Edits to a minibinder against a Nitrospirota anti-sigma factor antagonist

A serine at the start of a helix marks this site on an anti-sigma factor antagonist from Nitrospirota, offering a small polar group beside a leucine-rich surface. All structures and binding effects described here are computed predictions, not experimental findings.

Target sequence: MVDVVVRSVKGATVVDLHGRLDYRARWQLKAVINQCCLTEPEHLIVNLEDVTFIDSAGLGFLVLAYLRFTGLKRRMTWIQPKGAMATVFDDLRLRELVPIFTTEQEALAIV

Starting binder, with four helices: DEEYEAAKLLLKLFKKMGKAMGDDGPEFFGGKPLDPDNPKDAERVLEFIRSMADNKEEFEELIKRLSSDKVQDWLRR

Structure prediction before any mutation:
Amino acid sequence: MVDVVVRSVKGATVVDLHGRLDYRARWQLKAVINQCCLTEPEHLIVNLEDVTFIDSAGLGFLVLAYLRFTGLKRRMTWIQPKGAMATVFDDLRLRELVPIFTTEQEALAIV
Amino acid sequence: DEEYEAAKLLLKLFKKMGKAMGDDGPEFFGGKPLDPDNPKDAERVLEFIRSMADNKEEFEELIKRLSSDKVQDWLRR
């Protein structure tokens, strides 16, 4: 089960995800991405710091969300998860596909 | 078929991520590994892509972006 919190910070929208990002999370992710696609913030930040588990299904959903939202010619960035999952993100070289930062401050600093 | 090619690319994406994460690939397709060369598996993934889009225009844009040079280059690494 993933929990979603949406907040506004310095003109960006931040989506905080908590818990497990697997196949069962797809409806919560679709719902929040639908909302973001309607409001079209200039910068959408997906915060993965408090995600405790990600599998290939969950990561695939995140990549689809990235492609979907950036198709609106708006910016999306991620804040990487902690611990071992950050190492997996590095091994996959996900930064070559998606702008990923270590902290919210770094993500907010881009213009 | 552009849709079929995008579905195959998404299957390759799931396999690449599954290897890195140590899972057998997307279990949501019945707990069996997906085969990018199997048309039935491609159709399952295409229906999944369609379900994650909110309308036909988003679906078509998502298909194009999955087939982009950036995504394909990342898959080839």

Every edit is to the binder, and target residues are identified as such. Each mutant is built from and compared with the reference, the best design so far, which changes only where stated. Because edits come in groups, their individual roles are inferred.

In mutant 1, Phe28Leu, Phe48Lys, Asp54Ala and Leu66Phe may render the binder less potent than the reference, by prediction. Leu28 keeps its contacts, but Lys48 in helix 2 leaves target Phe61 and Leu64, a greasy patch probably ill-suited to a charge. Phe66 also loses target Leu64, and Ala54 cannot hydrogen-bond to target Asn34.

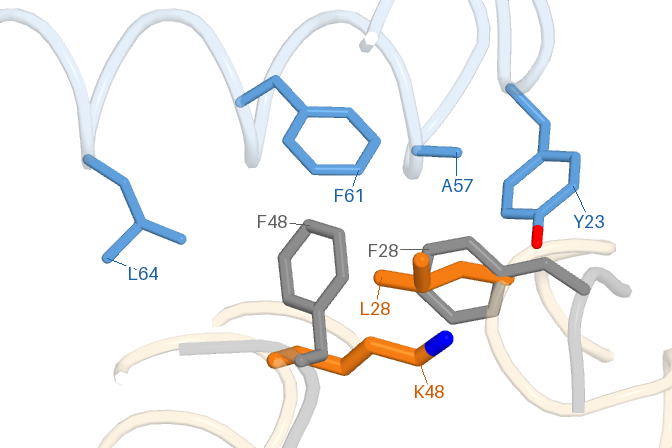
Phe28Leu and Phe48Lys near target Tyr23, Phe61 and Leu64, with old side chains gray, new ones orange and target residues blue. Dashes in these pictures mark polar contacts in a single prediction; the text goes by what most predictions agree on, which may be fewer bonds.

Owing to Ala20Ser, Asp23Glu and Glu58Tyr, the modelled complex of mutant 2 weakens. Ser20 still meets target Leu92. Glu23, in a loop, keeps hydrogen bonding to target Ser56 but brings its charge near target Asp55, which may repel it. Tyr58 forfeits the salt bridge to target Arg68.

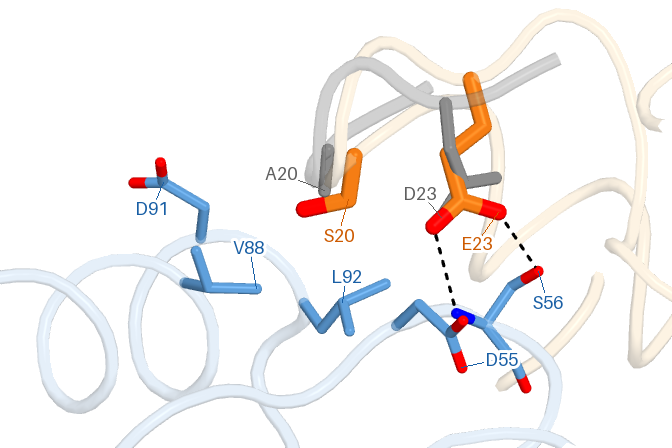
Asp23Glu and Ala20Ser near target Asp55, Ser56 and Leu92.

For Met17Gln, Glu58Met, Val71Phe and Arg77Gln in mutant 3, the call is that predicted binding is down. Gln17 in helix 1 loses target Gly60 and Leu92, plausibly because an amide suits this nonpolar surface poorly, and Met58 drops the salt bridge. Phe71 gains contact with target Val63, and Gln77 hydrogen-bonds to target Arg93 and Glu96, apparently without compensating.

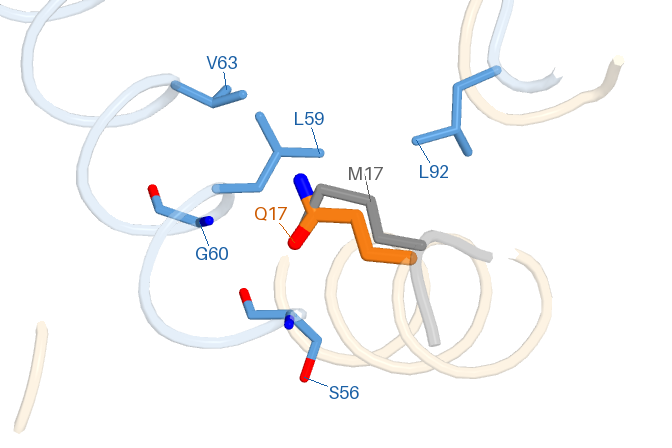
Met17Gln near target Ser56, Leu59, Gly60 and Leu92.

Mutant 4 carries Phe14Met, Phe28Leu, Ser51Phe and Lys70Asn, and in terms of predicted binding is a large step backward. In the reference, these positions touch target Ser56, Tyr23, Lys30 and Leu97, respectively. The mutant cannot be placed reliably on the target, so contacts offer no explanation.

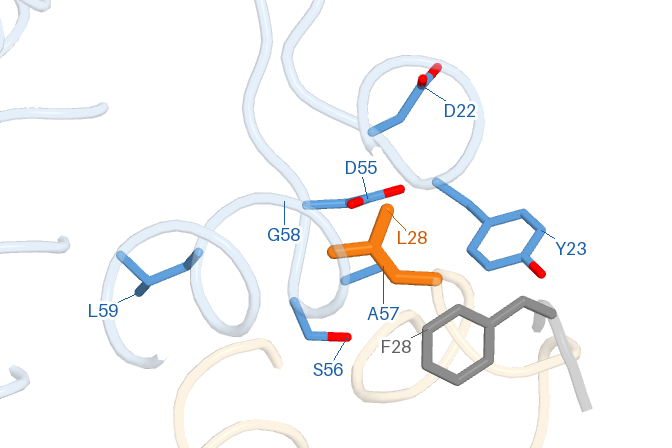
Phe28Leu, laid onto the earlier design's pose, near target Tyr23, Ser56 and Ala57.

Mutant 5, with Asp23Ile, Arg65Tyr and Arg77Tyr, is predicted to be weaker than the reference. Arg65 in helix 3 hydrogen-bonds to target Thr70 and the backbone of target Leu67; Tyr65 lies against the same helix without these bonds. Ile23 cannot bond to target Ser56, while Tyr77 rests on target Arg93 and Glu96. The lost polar contacts may account for the decline.

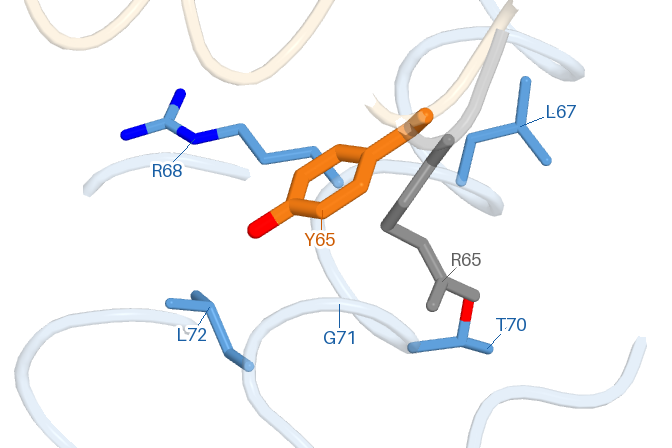
Arg65Tyr near target Leu67, Arg68, Thr70 and Gly71.

Leu13Ala, Asp23Asn, Met52Leu and Glu58Ala may leave mutant 6 about as potent as the reference in the model. Ala13 gives up only marginal contact, while Asn23 loses the bonds to target Ser56 and Ala58 the salt bridge to target Arg68. Neither interaction therefore seems indispensable, although Leu52 may offset their loss by covering target Phe61 and Leu64.

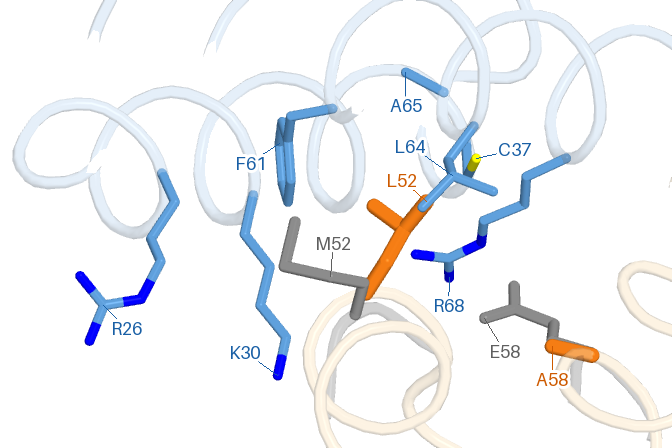
Met52Leu and Glu58Ala near target Lys30, Phe61, Leu64 and Arg68.

With Met21Gln, Phe28Tyr, Glu57Ala and Arg65Gln, the complex of mutant 7 is expected to weaken. Met21 in helix 1 spans target Ile54, Asp55, Ser56, Leu59 and Val88. Gln21 keeps Val88 and bonds to the Ile54 backbone, probably a poor exchange for that broad cover. Tyr28 loses target Phe61, Gln65 lacks the arginine's hydrogen bonds, and position 57 stays off the interface.

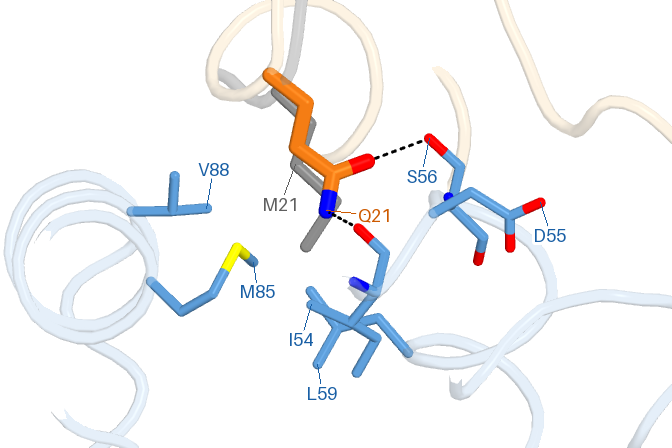
Met21Gln near target Ile54, Ser56, Leu59 and Val88.

The call for Leu13Val, Ala53Glu and Val71Phe, mutant 8, is that computed binding is down. Val13 has no stable contact, but Glu53 gains a salt bridge to target Arg68, and Phe71 in helix 4 reaches target Val63, Leu67 and Leu97. Meanwhile Phe14 loses target Ser56 and Phe48 loses target Leu64, so local gains may disturb the wider fit.

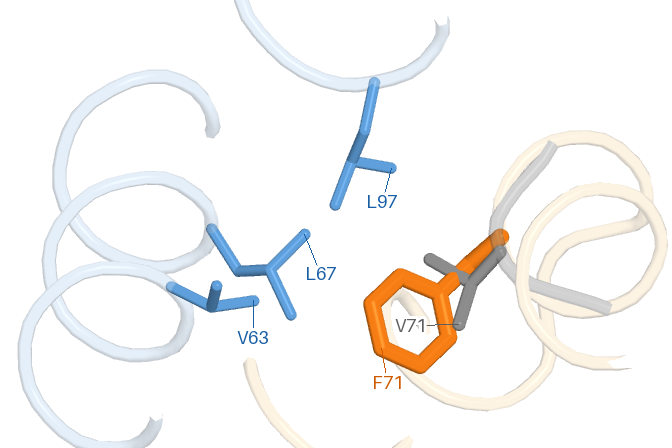
Val71Phe near target Val63, Leu67 and Leu97.

In terms of predicted binding, Gly30Arg, Asp54Asn, Asp73Arg and Trp74Phe make mutant 9 an improvement, and it becomes the reference. Phe74 in helix 4 keeps target Leu94 and Leu97 but gives up the tryptophan's hydrogen bonds to the target backbone. The smaller ring may let the helix settle, since Val71 now meets target Leu67 and Arg77 meets target Glu96. Asn54 retains the bond to target Asn34. Neither new arginine makes steady contact, so any contribution from them is unexplained.

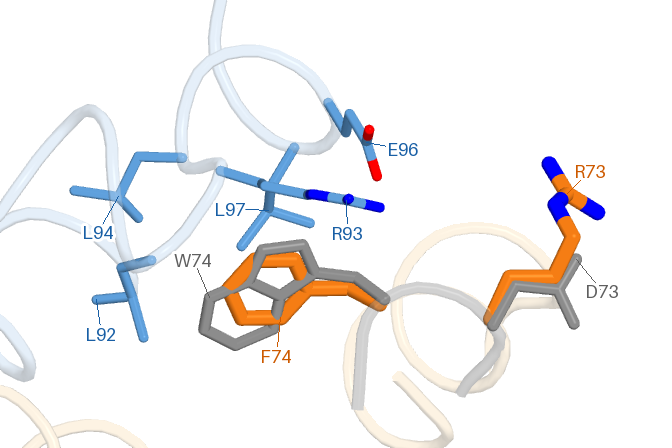
Trp74Phe and Asp73Arg near target Arg93, Leu94, Glu96 and Leu97.

Mutant 10 combines Asp23Glu, Asn54Trp, Glu58Gln and Leu62Phe, and is predicted to be far weaker than the new reference. Phe62 in helix 3 extends to target Leu64 as Leu66 loses it, suggesting crowding. Trp54 touches target Asn34 without a hydrogen bond, Gln58 loses the salt bridge, and Glu23 again approaches target Asp55.

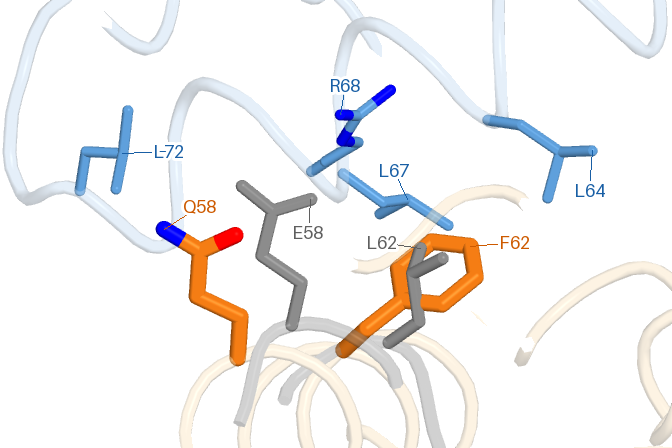
Leu62Phe and Glu58Gln near target Leu64, Leu67, Arg68 and Leu72.

Gly18Thr, Phe28Ile and Lys70Trp may render mutant 11 less potent, according to the model. Thr18 adds a hydrogen bond to target Ser56, and Ile28 still touches target Tyr23. Trp70 spreads over target Tyr66, Leu67 and Leu97 but loses the lysine's bond to the Leu97 backbone. Val71 also leaves target Leu67, perhaps displaced by the ring.

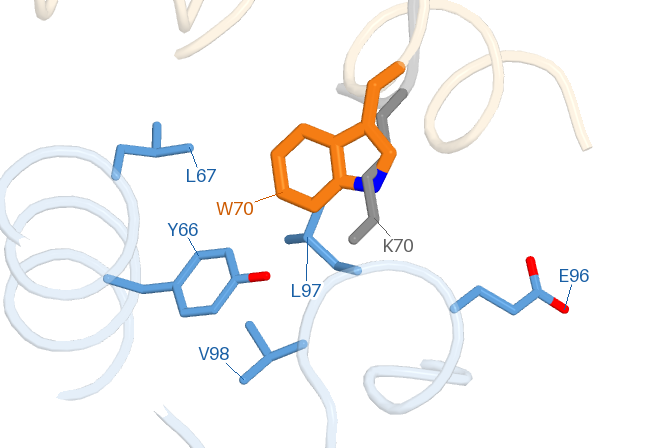
Lys70Trp near target Tyr66, Leu67 and Leu97.

Owing to Met17Leu, Met52Gln and Leu66Ile, the modelled complex strengthens, and mutant 12 becomes the reference. Leu17 trades target Gly60 for Leu92 while keeping Ser56 and Leu59, consistent with a preference for nonpolar side chains here. Gln52 leaves target Phe61 and makes a backbone hydrogen bond to target Arg68, and Ile66 keeps target Leu64 but loses Leu67. Phe14 and Phe28 now both reach target Phe61, which may tighten the aromatic cluster.

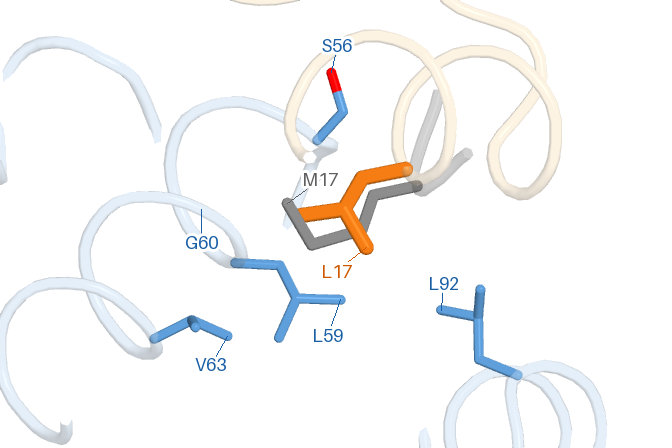
Met17Leu near target Ser56, Leu59, Gly60 and Leu92.

For Gly25Asn, Glu27Ala, Asn54Asp and Arg77Lys in mutant 13, the call is that predicted binding is roughly flat. All lie outside the helices. Asn25 loses a backbone bond to target Ser56 and Ala27 only grazes target Tyr23, while Asp54 adds salt bridges to target Lys30 and Arg68, possibly balancing these losses. Lys77 preserves the salt bridge to target Glu96.

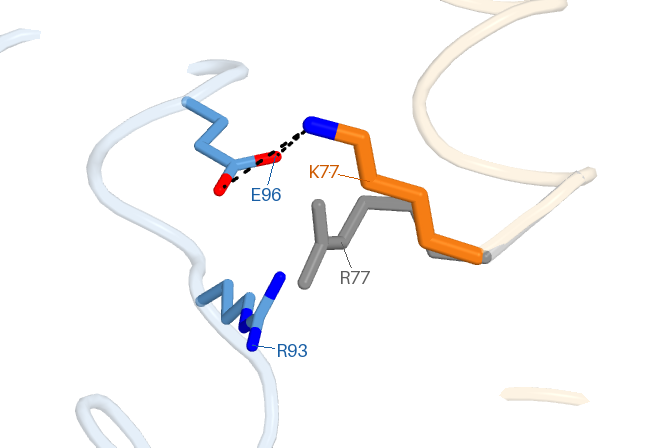
Arg77Lys near target Arg93 and Glu96.

In terms of computed binding, Ala20Asn, Met21Thr, Ala53Tyr and Arg77Lys take mutant 14 a long step backward. Thr21 bonds to the backbone of target Ser56 but seems too short to reach target Ile54, Leu59 and Val88. Asn20 keeps target Leu92, and Tyr53 leans on target Arg68. Lys77 loses its contacts, though it was tolerated in mutant 13 and is an unlikely sole cause.

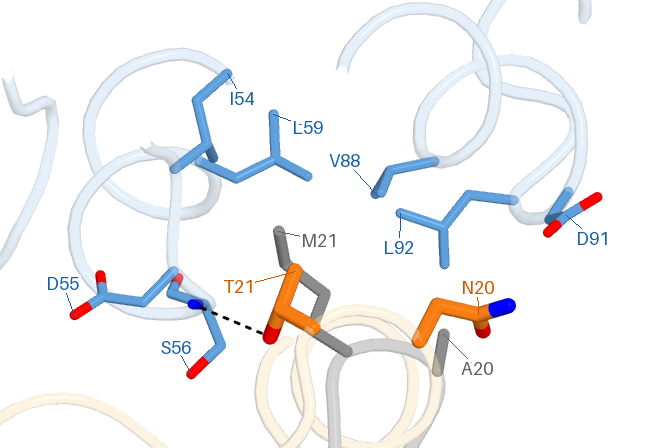
Met21Thr and Ala20Asn near target Ile54, Leu59, Val88 and Leu92.

Mutant 15, with Glu27Arg, Glu58Leu, Leu62Ile and Lys70Arg, is predicted to be much weaker than the reference. Ile62 loses target Leu67, Leu58 loses the salt bridge, and Arg27 scarcely reaches target Tyr23. Arg70 bonds to target Tyr66 instead of the Leu97 backbone. Helix 1 also loses target Phe61, Val63 and Leu64, suggesting that the effects spread across the interface.

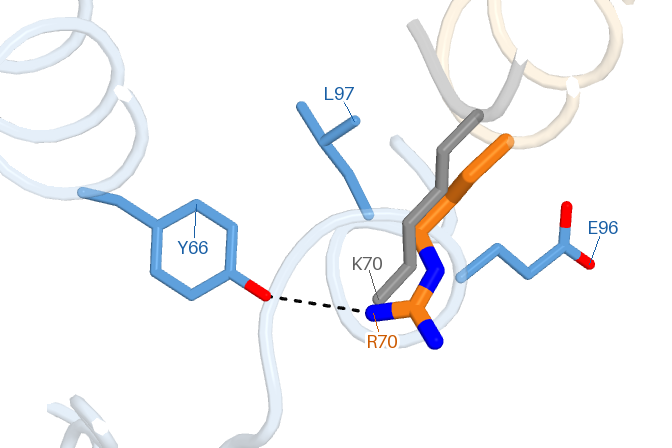
Lys70Arg near target Tyr66, Glu96 and Leu97.

Phe14Glu, Leu17Glu, Phe28Ser and Asn54Met are predicted to render mutant 16 far less potent. The binder shifts its pose. Both glutamates lie against target Ser56, leaving behind target Phe61, Leu59 and Leu92, probably because burying charge there is costly. Ser28 also abandons target Phe61, and Met54 loses the bond to target Asn34.

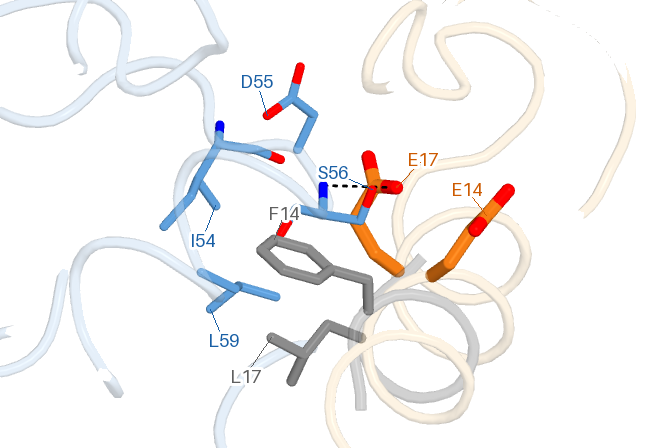
Leu17Glu and Phe14Glu, with the old binder laid onto the new pose, near target Asp55, Ser56 and Leu59.

Owing to Met21Gln, Glu61Asp and Arg77Asn, the computed complex of mutant 17 weakens. Gln21 again bonds to the backbone of target Ile54 but loses target Leu59 and Val88, supporting a need for nonpolar cover. The shorter Asp61 hardly reaches target Gly71, and Asn77 reduces the salt bridge with target Glu96 to a hydrogen bond.

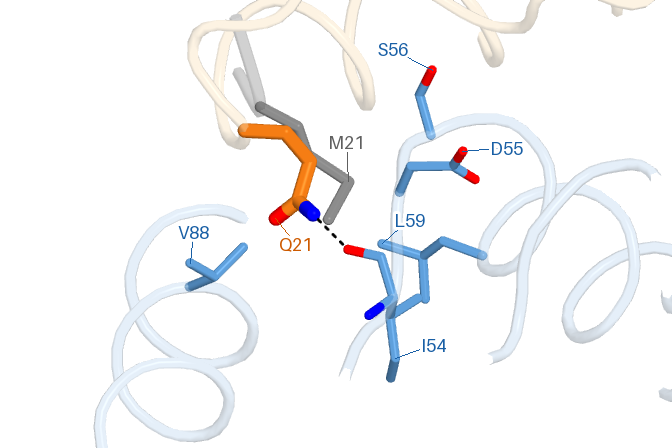
Met21Gln near target Ile54, Asp55, Leu59 and Val88.

The call for Leu10Val, Ala20Ser, Met21Trp and Gln52Met, mutant 18, is that predicted binding is down. Val10 and Ser20 keep their partners, Met52 adds target Leu64, and Trp21 touches the same residues as the methionine. Asp23 loses part of its hold on target Ser56, perhaps through crowding by the rigid ring, but the contacts explain this result only weakly.

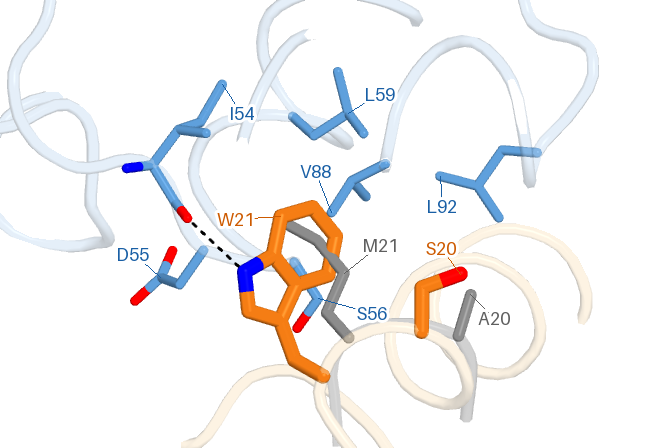
Met21Trp and Ala20Ser near target Ser56, Leu59, Val88 and Leu92.

In terms of predicted binding, Phe14Asp, Leu17Ser, Glu27Trp and Ser51Tyr make mutant 19 a step backward. Asp14 bonds to target Ser56 but leaves target Ala57, Gly60 and Phe61, while Ser17 loses target Leu59 and Leu92. Trp27 leaves target Tyr23. The broader contact of Tyr51 with target Arg26, Trp27 and Lys30 apparently cannot replace the nonpolar face of helix 1.

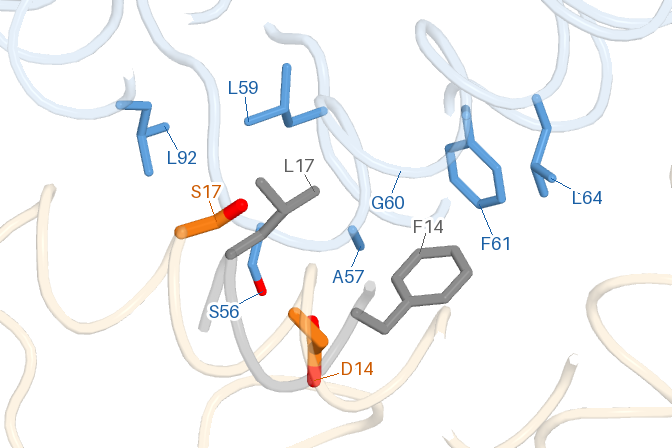
Leu17Ser and Phe14Asp near target Ser56, Leu59, Phe61 and Leu92.

The best design overall is mutant 12, which carries Gly30Arg, Asp54Asn, Asp73Arg and Trp74Phe together with Met17Leu, Met52Gln and Leu66Ile. Its interface is modelled with confidence, and it is predicted to bind better than the starting binder.

Final sequence: DEEYEAAKLLLKLFKKLGKAMGDDGPEFFRGKPLDPDNPKDAERVLEFIRSQANNKEEFEELIKRISSDKVQRFLRR

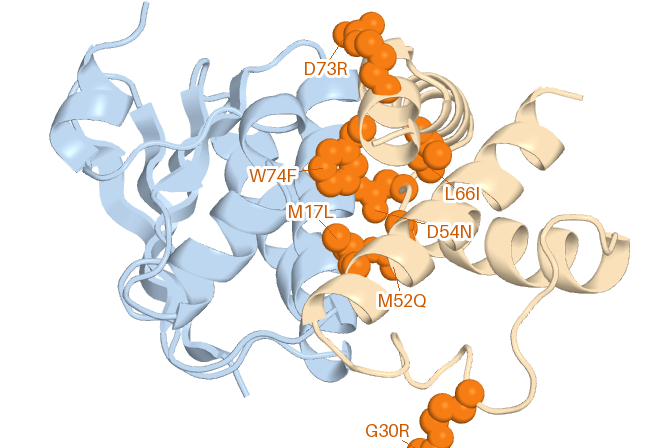
The final complex, with the target pale blue, the binder pale orange and side chains that differ from the start as orange spheres.

The predictions favor a fitted nonpolar core, although no edit was tested alone. On helix 1, this means an aromatic Phe14 against target Gly60 and Phe61, an aliphatic Leu17 against target Leu59 and Leu92, and a flexible Met21 across target Ile54, Leu59 and Val88. Phe28 and Phe48 complete the cover of target Phe61, while Leu62, Ile66 and Phe74 meet target Leu67, Leu64 and Leu97, respectively.

At the rim, the predictions favor long hydrogen-bond donors, with Arg65 at target Thr70 and Lys70 at the backbone of target Leu97. They also favor Asn or Asp at position 54 for target Asn34, and a basic residue at 77 for target Glu96. The polar contacts of Asp23 and Glu58 appear more negotiable. They disfavor polar or charged side chains at binder positions 14, 17, 21 and 48, and added bulk at 21, 62, 70 and 71, even where it brings new contacts.